User: How does a small protein grip a surface where oily side chains lie among acidic ones? The target is a large polyvalent protein-associated domain-containing protein from Eubacteriales, and the binder is a 66-residue helical minibinder.

Target sequence: MVRNVSIVTDLNGDKMVLINEVIFKGKKSINWDDVRAYLKSYVGEFYEIADTKDIVYIGNDLPDEYASSKYTYSLKGANAKAKANASQGIPQMLEIAVGKHFRENSGEKHQRNAANGWYRYDSRFALPVYGDNGKVDHYNVFHASMLIRHASDGKMYLYDILDIKKETSNPFKS

Starting binder: DIKEIIKELKILLKELKEIKQSLLKELAKVPPSDPRAPELKREIKTTLNAIITVIVAIIKLKQLLE

Co-folded model of the target and the binder:
Amino acid sequence: MVRNVSIVTDLNGDKMVLINEVIFKGKKSINWDDVRAYLKSYVGEFYEIADTKDIVYIGNDLPDEYASSKYTYSLKGANAKAKANASQGIPQMLEIAVGKHFRENSGEKHQRNAANGWYRYDSRFALPVYGDNGKVDHYNVFHASMLIRHASDGKMYLYDILDIKKETSNPFKS
Amino acid sequence: DIKEIIKELKILLKELKEIKQSLLKELAKVPPSDPRAPELKREIKTTLNAIITVIVAIIKLKQLLE
Repeated sequence: MVRNVSIVTDLNGDKMVLINEVIFKGKKSINWDDVRAYLKSYVGEFYEIADTKDIVYIGNDLPDEYASSKYTYSLKGANAKAKANASQGIPQMLEIAVGKHFRENSGEKHQRNAANGWYRYDSRFALPVYGDNGKVDHYNVFHASMLIRHASDGKMYLYDILDIKKETSNPFKS
Repeated sequence: DIKEIIKELKILLKELKEIKQSLLKELAKVPPSDPRAPELKREIKTTLNAIITVIVAIIKLKQLLE
């Protein structure tokens, strides 16, 4: 990829998406309009989850949900920055996603958009932390849930990325 | 001058998005076994990478103005 994004394997043999550049940063806060604009480049694309062979589409709703959902508004500091920059790795995060979990659509919302229910997948990404010399000192690794809606047209669409949590151990250190 | 470069990049971005949409329309008309299908897919991928490069350039230039 011409973007600094790759799939790597940690010391335990588990895959993650290595994002080698932090492009979404702000002096005081993340510019979510920039994240939204970035995500619009994916609309109409589709990606295969290697584990299940599920085909997941990027619909018109993802940029706005990703940038302005209640979950996104609840994020502060490092987790907001993590979600913003995870947008760079969405295709690869889908490719390596595992742990498919189904839930029926029990709510009144999204009756057409999630008529066949919801799926969650686990995925992982890493972001660089720069030292005083401007070089990468280490990577912070994050777990995340990829929320996928199964719409009435029979297609699966990525809806949001949730439950972003920094891992407490560093799988790259020996 | 940075603002003028951003304006020019936004024009290029619009043109690239139009090219990508045209290619997606052509791909939709082509049977999967047609030798044009893999050629269109490569062009779509190249165009998407160009779109992302331009978007990232715009974002970085905006950050210099902060």

Reply: It has to cover the nonpolar patches while accommodating the charges around them. Here the binder's second helix lies across the target's Ile23, Phe24 and Tyr38, with Glu21, Asp34 and Glu45 nearby. Every structure and binding outcome here is computed, not measured. Each candidate is built on the baseline, the best design so far.

User: The binder's Lys20, in its first helix, forms a salt bridge with the target's Glu45 and a hydrogen bond to the Ser41 backbone. With histidine in place of Lys20, is predicted binding tighter or looser?

Reply: Tighter, so this becomes the baseline. His20 rests against Glu45 and hydrogen-bonds to it. A compact polar ring may fit here better than a long, flexible cation.

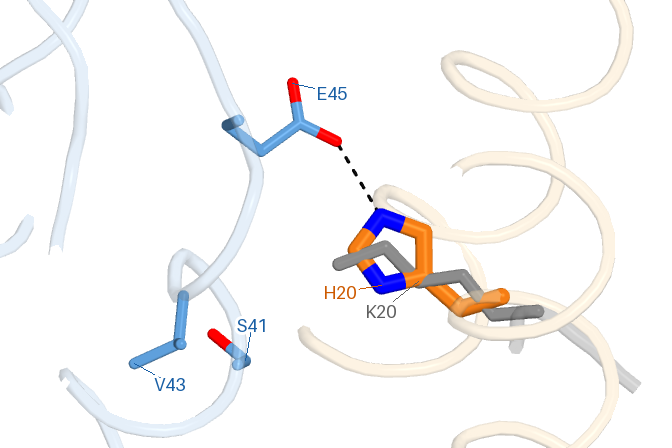
Histidine in place of Lys20 by Ser41, Val43 and Glu45, with the old side chain gray, the new orange and target residues blue. Here and below, any dashes link polar atoms that lie close in one sampled model; the description keeps to bonds found in a majority of the models.

User: In the second helix, Lys62 pairs with the target's Asp34. Would tyrosine in place of Lys62 be expected to beat the baseline?

Reply: Probably not; it would fall far short. Tyr62 finds no lasting partner, and losing the salt bridge is the likely cost.

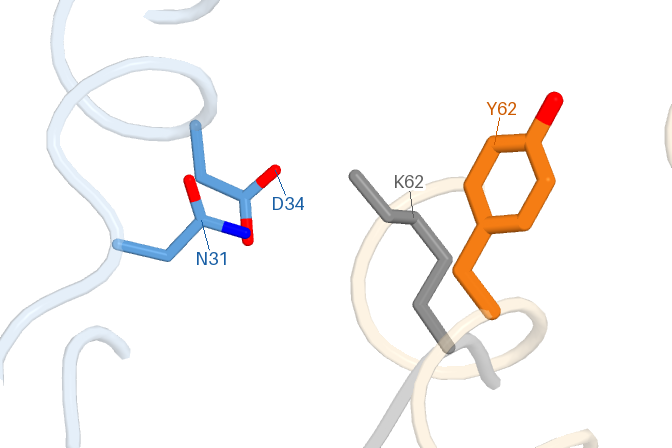
Tyrosine in place of Lys62, near Asn31 and Asp34.

User: The binder's Ile51 leans on the target's Ser41. Does lysine in place of Ile51 give a stronger predicted binder?

Reply: Yes, stronger, and it is kept. Lys51 still touches Ser41 and adds a hydrogen bond to its backbone, though the binder's Leu48 slips off that serine. This spot seems to welcome a polar tip.

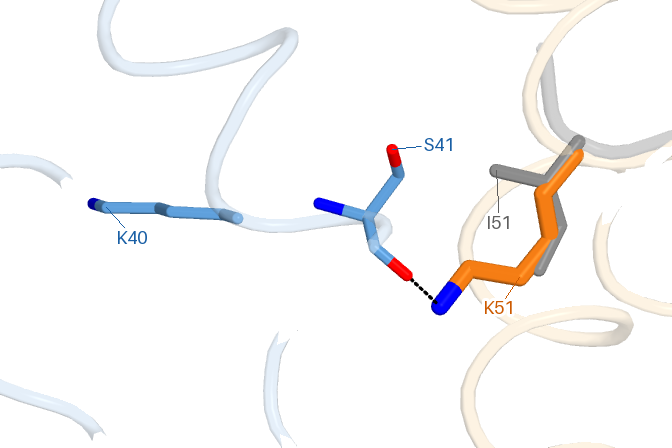
Lysine in place of Ile51, near Lys40 and Ser41.

User: Leu24 touches the target's Gly44, and Val56 its Ile23 and Tyr38. Do serine in place of Leu24 and alanine in place of Val56 bring a predicted affinity gain?

Reply: No, a large loss, with no reliable bound arrangement. Both mutations remove nonpolar bulk, but their effects can't be separated.

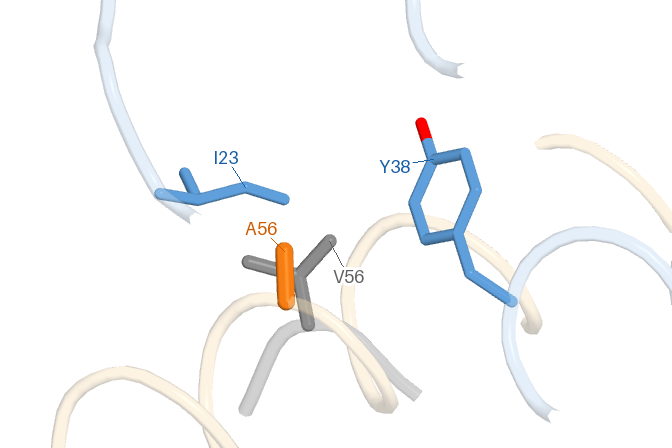
Alanine in place of Val56, near Ile23 and Tyr38.

User: Leu48 sits against the target's Tyr42 and Glu45. Is modelled binding tighter or looser with tyrosine in place of Leu48?

Reply: Much looser, and the binder's placement becomes uncertain. The ring is probably too large for this space.

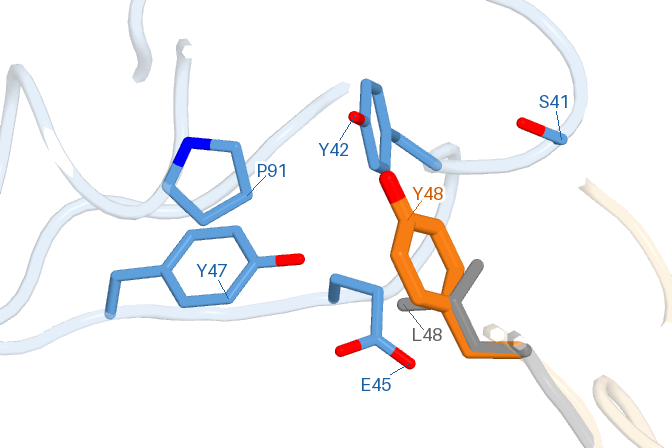
Tyrosine in place of Leu48, overlaid on the earlier pose, with Ser41, Tyr42, Glu45, Tyr47 and Pro91.

User: The binder's Lys41 has no regular partner, while Val56 meets Ile23 and Tyr38. Would leucine in place of Lys41 plus threonine in place of Val56 beat the baseline?

Reply: Most likely, yes, by the prediction, and both carry forward. Leu41 grazes the target's Phe46, and Thr56, shaped much like valine, keeps Ile23 but not Tyr38. These contacts don't explain the gain or show which mutation supplies it.

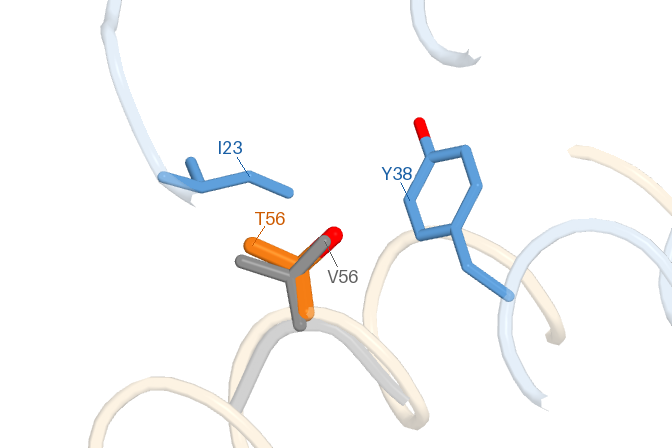
Threonine in place of Val56, near Ile23 and Tyr38.

User: Leu48 now touches the target's Ser41, Tyr42 and Glu45. Is a candidate with methionine in place of Leu48 computed to bind more strongly?

Reply: No, more weakly. Met48 reaches the same residues, so the difference may lie in leucine's branched, less flexible shape.

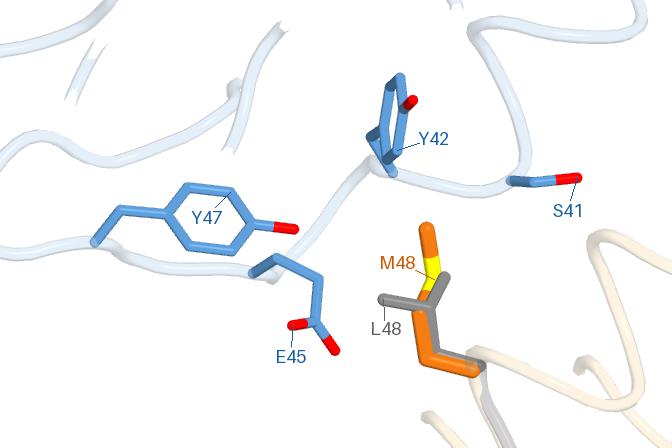
Methionine in place of Leu48, among Ser41, Tyr42, Glu45 and Tyr47.

User: The binder's loop residue Ser33 stays clear of the target, and Lys51 bonds to the Ser41 backbone. Do glycine in place of Ser33 and glutamine in place of Lys51 raise predicted affinity?

Reply: No, it is about unchanged, and the baseline stays. Gly33 also stays clear, and Gln51 touches Ser41 without the hydrogen bond, suggesting that bond is dispensable.

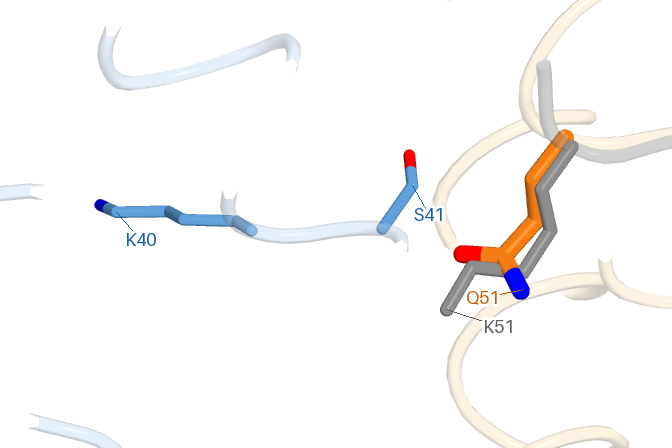
Glutamine in place of Lys51, near Lys40 and Ser41.

User: Ile44 brushes the target's Glu45, while Gln63 bonds to its Ile23 backbone and touches Lys25. With histidine in place of Ile44 and tyrosine in place of Gln63, is predicted binding tighter or looser?

Reply: Looser. His44 still only brushes Glu45, and Tyr63 lies against Lys25 and Gly26. The lost backbone bond may matter, though either mutation could be responsible.

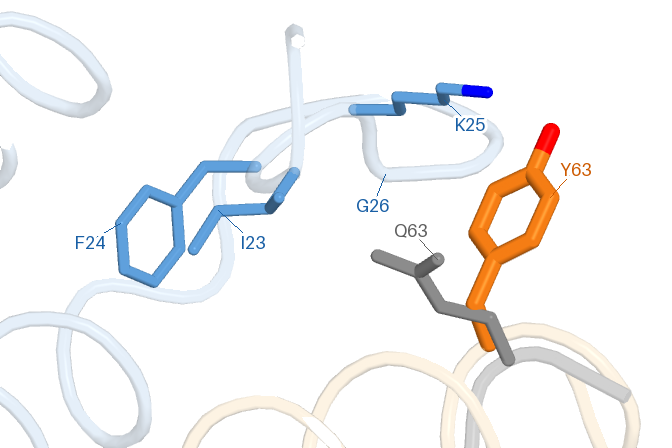
Tyrosine in place of Gln63, near Ile23, Phe24, Lys25 and Gly26.

User: Ile55 covers the target's Ala37 and Tyr38. Would serine in place of Ile55 be expected to outdo the baseline?

Reply: Probably not; it would fall short. Ser55 hydrogen-bonds to Ser41, and the binder's Asn49 to the target's Met1 backbone, while Ile59 leaves Asp34. The new bonds apparently can't repay the lost nonpolar packing.

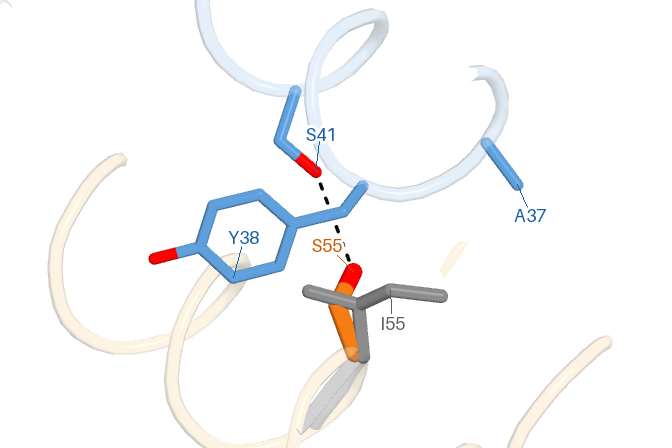
Serine in place of Ile55, near Ala37, Tyr38 and Ser41.

User: Leu27 rests on the target's Phe46, and Ile52 on Tyr38 and Tyr42. Do isoleucine in place of Leu27 and aspartate in place of Ile52 make a stronger predicted binder?

Reply: No, a far weaker one, without a dependable docking position. Burying a carboxylate against two aromatic rings is a plausible cause, but the other mutation may contribute.

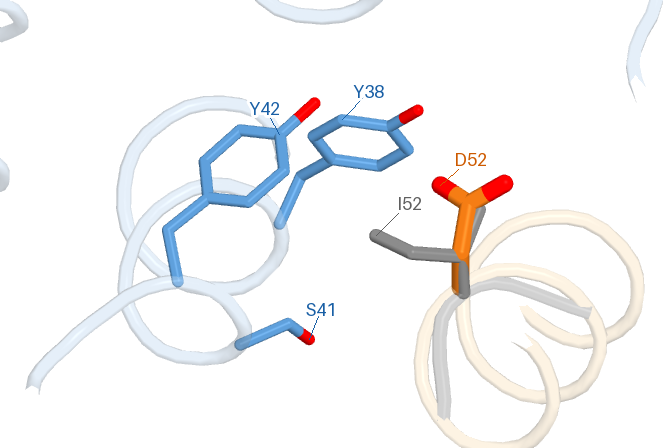
Aspartate in place of Ile52, overlaid on the earlier pose, with Tyr38, Ser41 and Tyr42.

User: The binder's Glu43 makes no persistent contact. Does glutamine in place of Glu43 improve computed affinity?

Reply: No, it is essentially unchanged. Gln43 is also out of contact, so this charge seems to matter little.

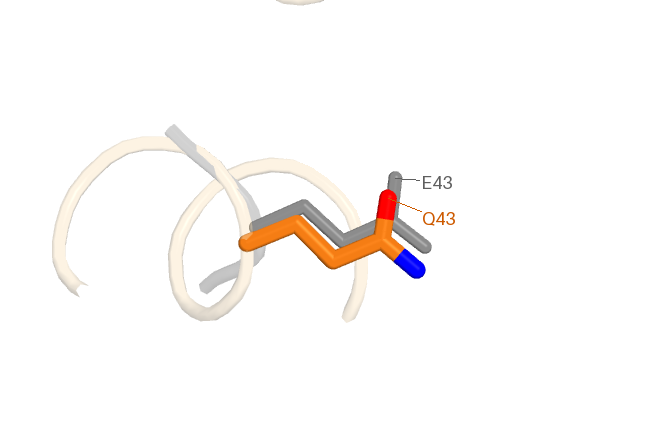
Glutamine in place of Glu43, with no target residue close enough to draw.

User: What about leucine in place of Ile55, which lies over Ala37 and Tyr38: tighter or looser in the model?

Reply: Looser. Leu55 keeps both contacts, but the binder's Ile59 loses Tyr38. Branching position appears to matter as well as oiliness.

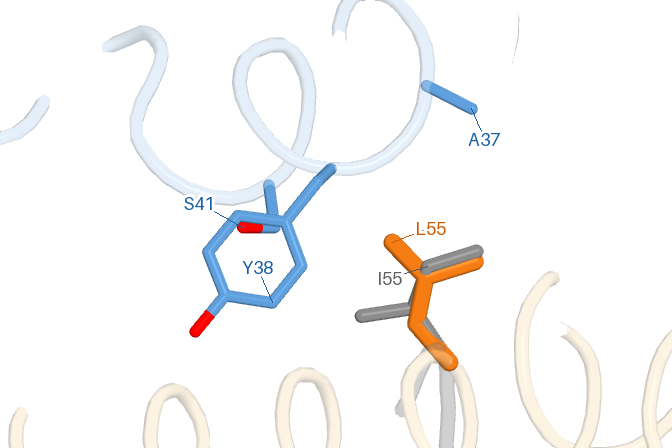
Leucine in place of Ile55, near Ala37, Tyr38 and Ser41.

User: Ile52 meets Tyr38 and Tyr42, and Gln63 holds the Ile23 backbone and Lys25. Would lysine in place of Ile52 with tryptophan in place of Gln63 be predicted to beat the baseline?

Reply: Probably not; it would bind less well. Lys52 keeps both tyrosines and hydrogen-bonds to Tyr42 and the target's Gln88 backbone. But Trp63 retains only Lys25, and Ile59 loses Tyr38. Those losses may outweigh the gains, with neither mutation singled out.

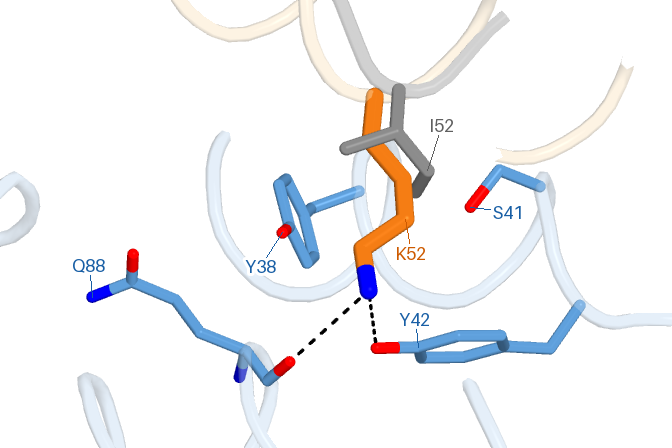
Lysine in place of Ile52, near Tyr38, Ser41, Tyr42 and Gln88.

User: Against those same two tyrosines, does tryptophan in place of Ile52 give stronger predicted binding?

Reply: No, far weaker, and no convincing complex emerges. The rigid indole probably can't fit where isoleucine does.

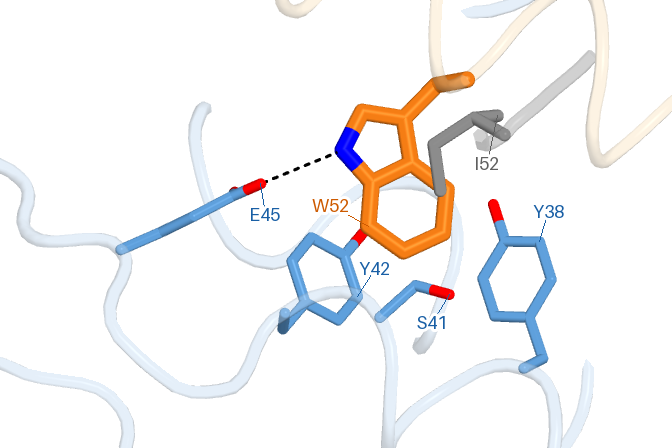
Tryptophan in place of Ile52, near Tyr38, Ser41, Tyr42 and Glu45.

User: Leu48 nestles among Ser41, Tyr42 and Glu45. Is glutamate in place of Leu48 a predicted gain in affinity?

Reply: No, it reduces affinity sharply. Glu48 sits close to the target's Glu45, and the two likely repel. The binder's His20 loses its hydrogen bond, and Leu24 and Leu27 lose their contacts.

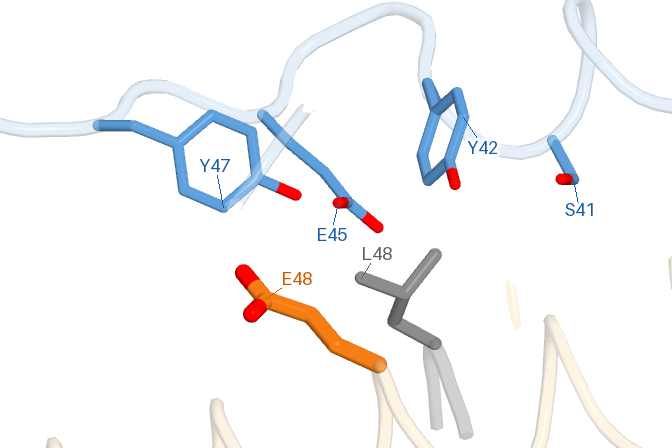
Glutamate in place of Leu48, among Ser41, Tyr42, Glu45 and Tyr47.

User: His20 hydrogen-bonds to Glu45. With arginine in place of His20, is computed binding tighter or looser?

Reply: Much looser, despite a salt bridge to Glu45 and a hydrogen bond to the Gly44 backbone. Leu24 comes off Gly44, Leu27 off Phe46 and Leu48 off Tyr42. The long side chain may push the binder out of its seat.

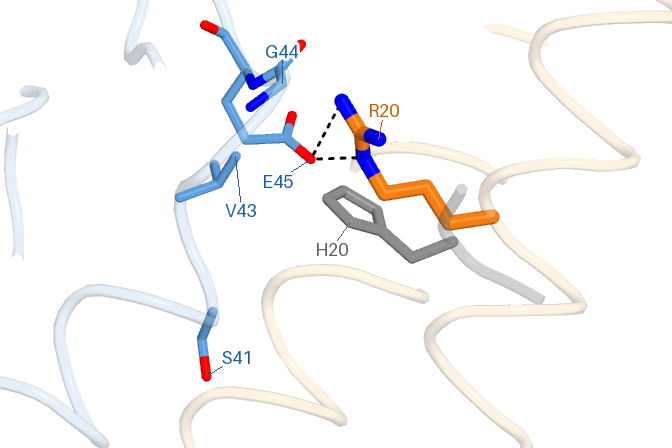
Arginine in place of His20, near Ser41, Val43, Gly44 and Glu45.

User: Leu48 touches Ser41, Tyr42 and Glu45, and Ile59 touches the target's Phe24, Asp34 and Tyr38. Would threonine in place of Leu48 and leucine in place of Ile59 be expected to win?

Reply: Probably not; they would fall far short. Thr48 hydrogen-bonds to Glu45 but abandons Ser41 and Tyr42, and Leu59 trades Tyr38 for Ile23. Ile52 gains the target's Arg3, while Ile55 loses Ala37 and Thr56 loses Ile23. Disturbed packing is the likely cause, from either mutation or both.

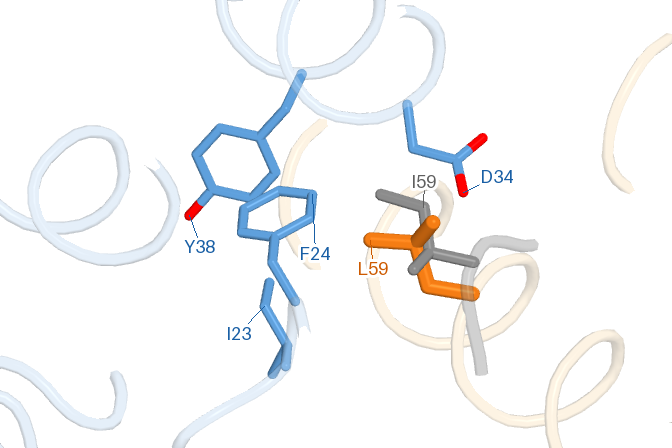
Leucine in place of Ile59, near Ile23, Phe24, Asp34 and Tyr38.

User: Which design comes out best?

Reply: The one carrying His20, Leu41, Lys51 and Thr56. It is predicted to bind far better than the start, with a confidently modelled interface.

Final binder: DIKEIIKELKILLKELKEIHQSLLKELAKVPPSDPRAPELLREIKTTLNAKITVITAIIKLKQLLE

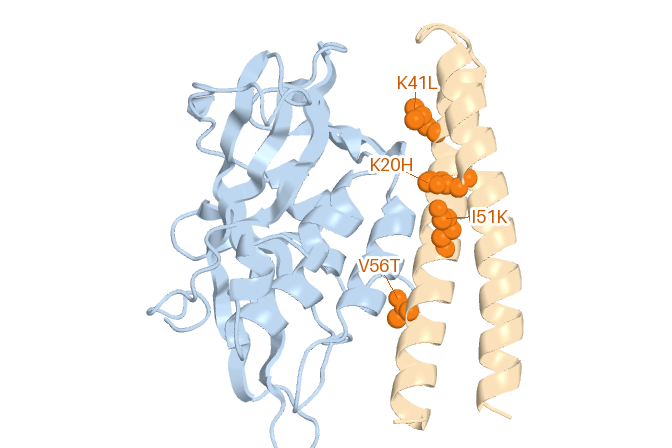
The final complex, target pale blue and binder pale orange, with changed side chains as orange spheres.

User: So what does this target want from a binder?

Reply: The predictions favor branched nonpolar side chains at the center: Leu48, Ile52, Ile55 and Ile59, covering the target's Tyr42, Tyr38, Ala37 and Phe24. Leu24 and Leu27 extend the packing to Gly44 and Phe46, and Thr56 meets Ile23.

Around that core they favor histidine at binder position 20 for Glu45, lysine at 62 for Asp34, and lysine or perhaps glutamine at 51 beside Ser41. Gln63 bonds to the Ile23 backbone, and Lys60 pairs with Glu21, though its contribution is untested.

They disfavor large rings at 48 or 52, an acid facing Glu45, arginine at 20, and hydrogen bonds gained at the expense of core packing. Even conservative swaps at 48 and 55 lower predicted affinity.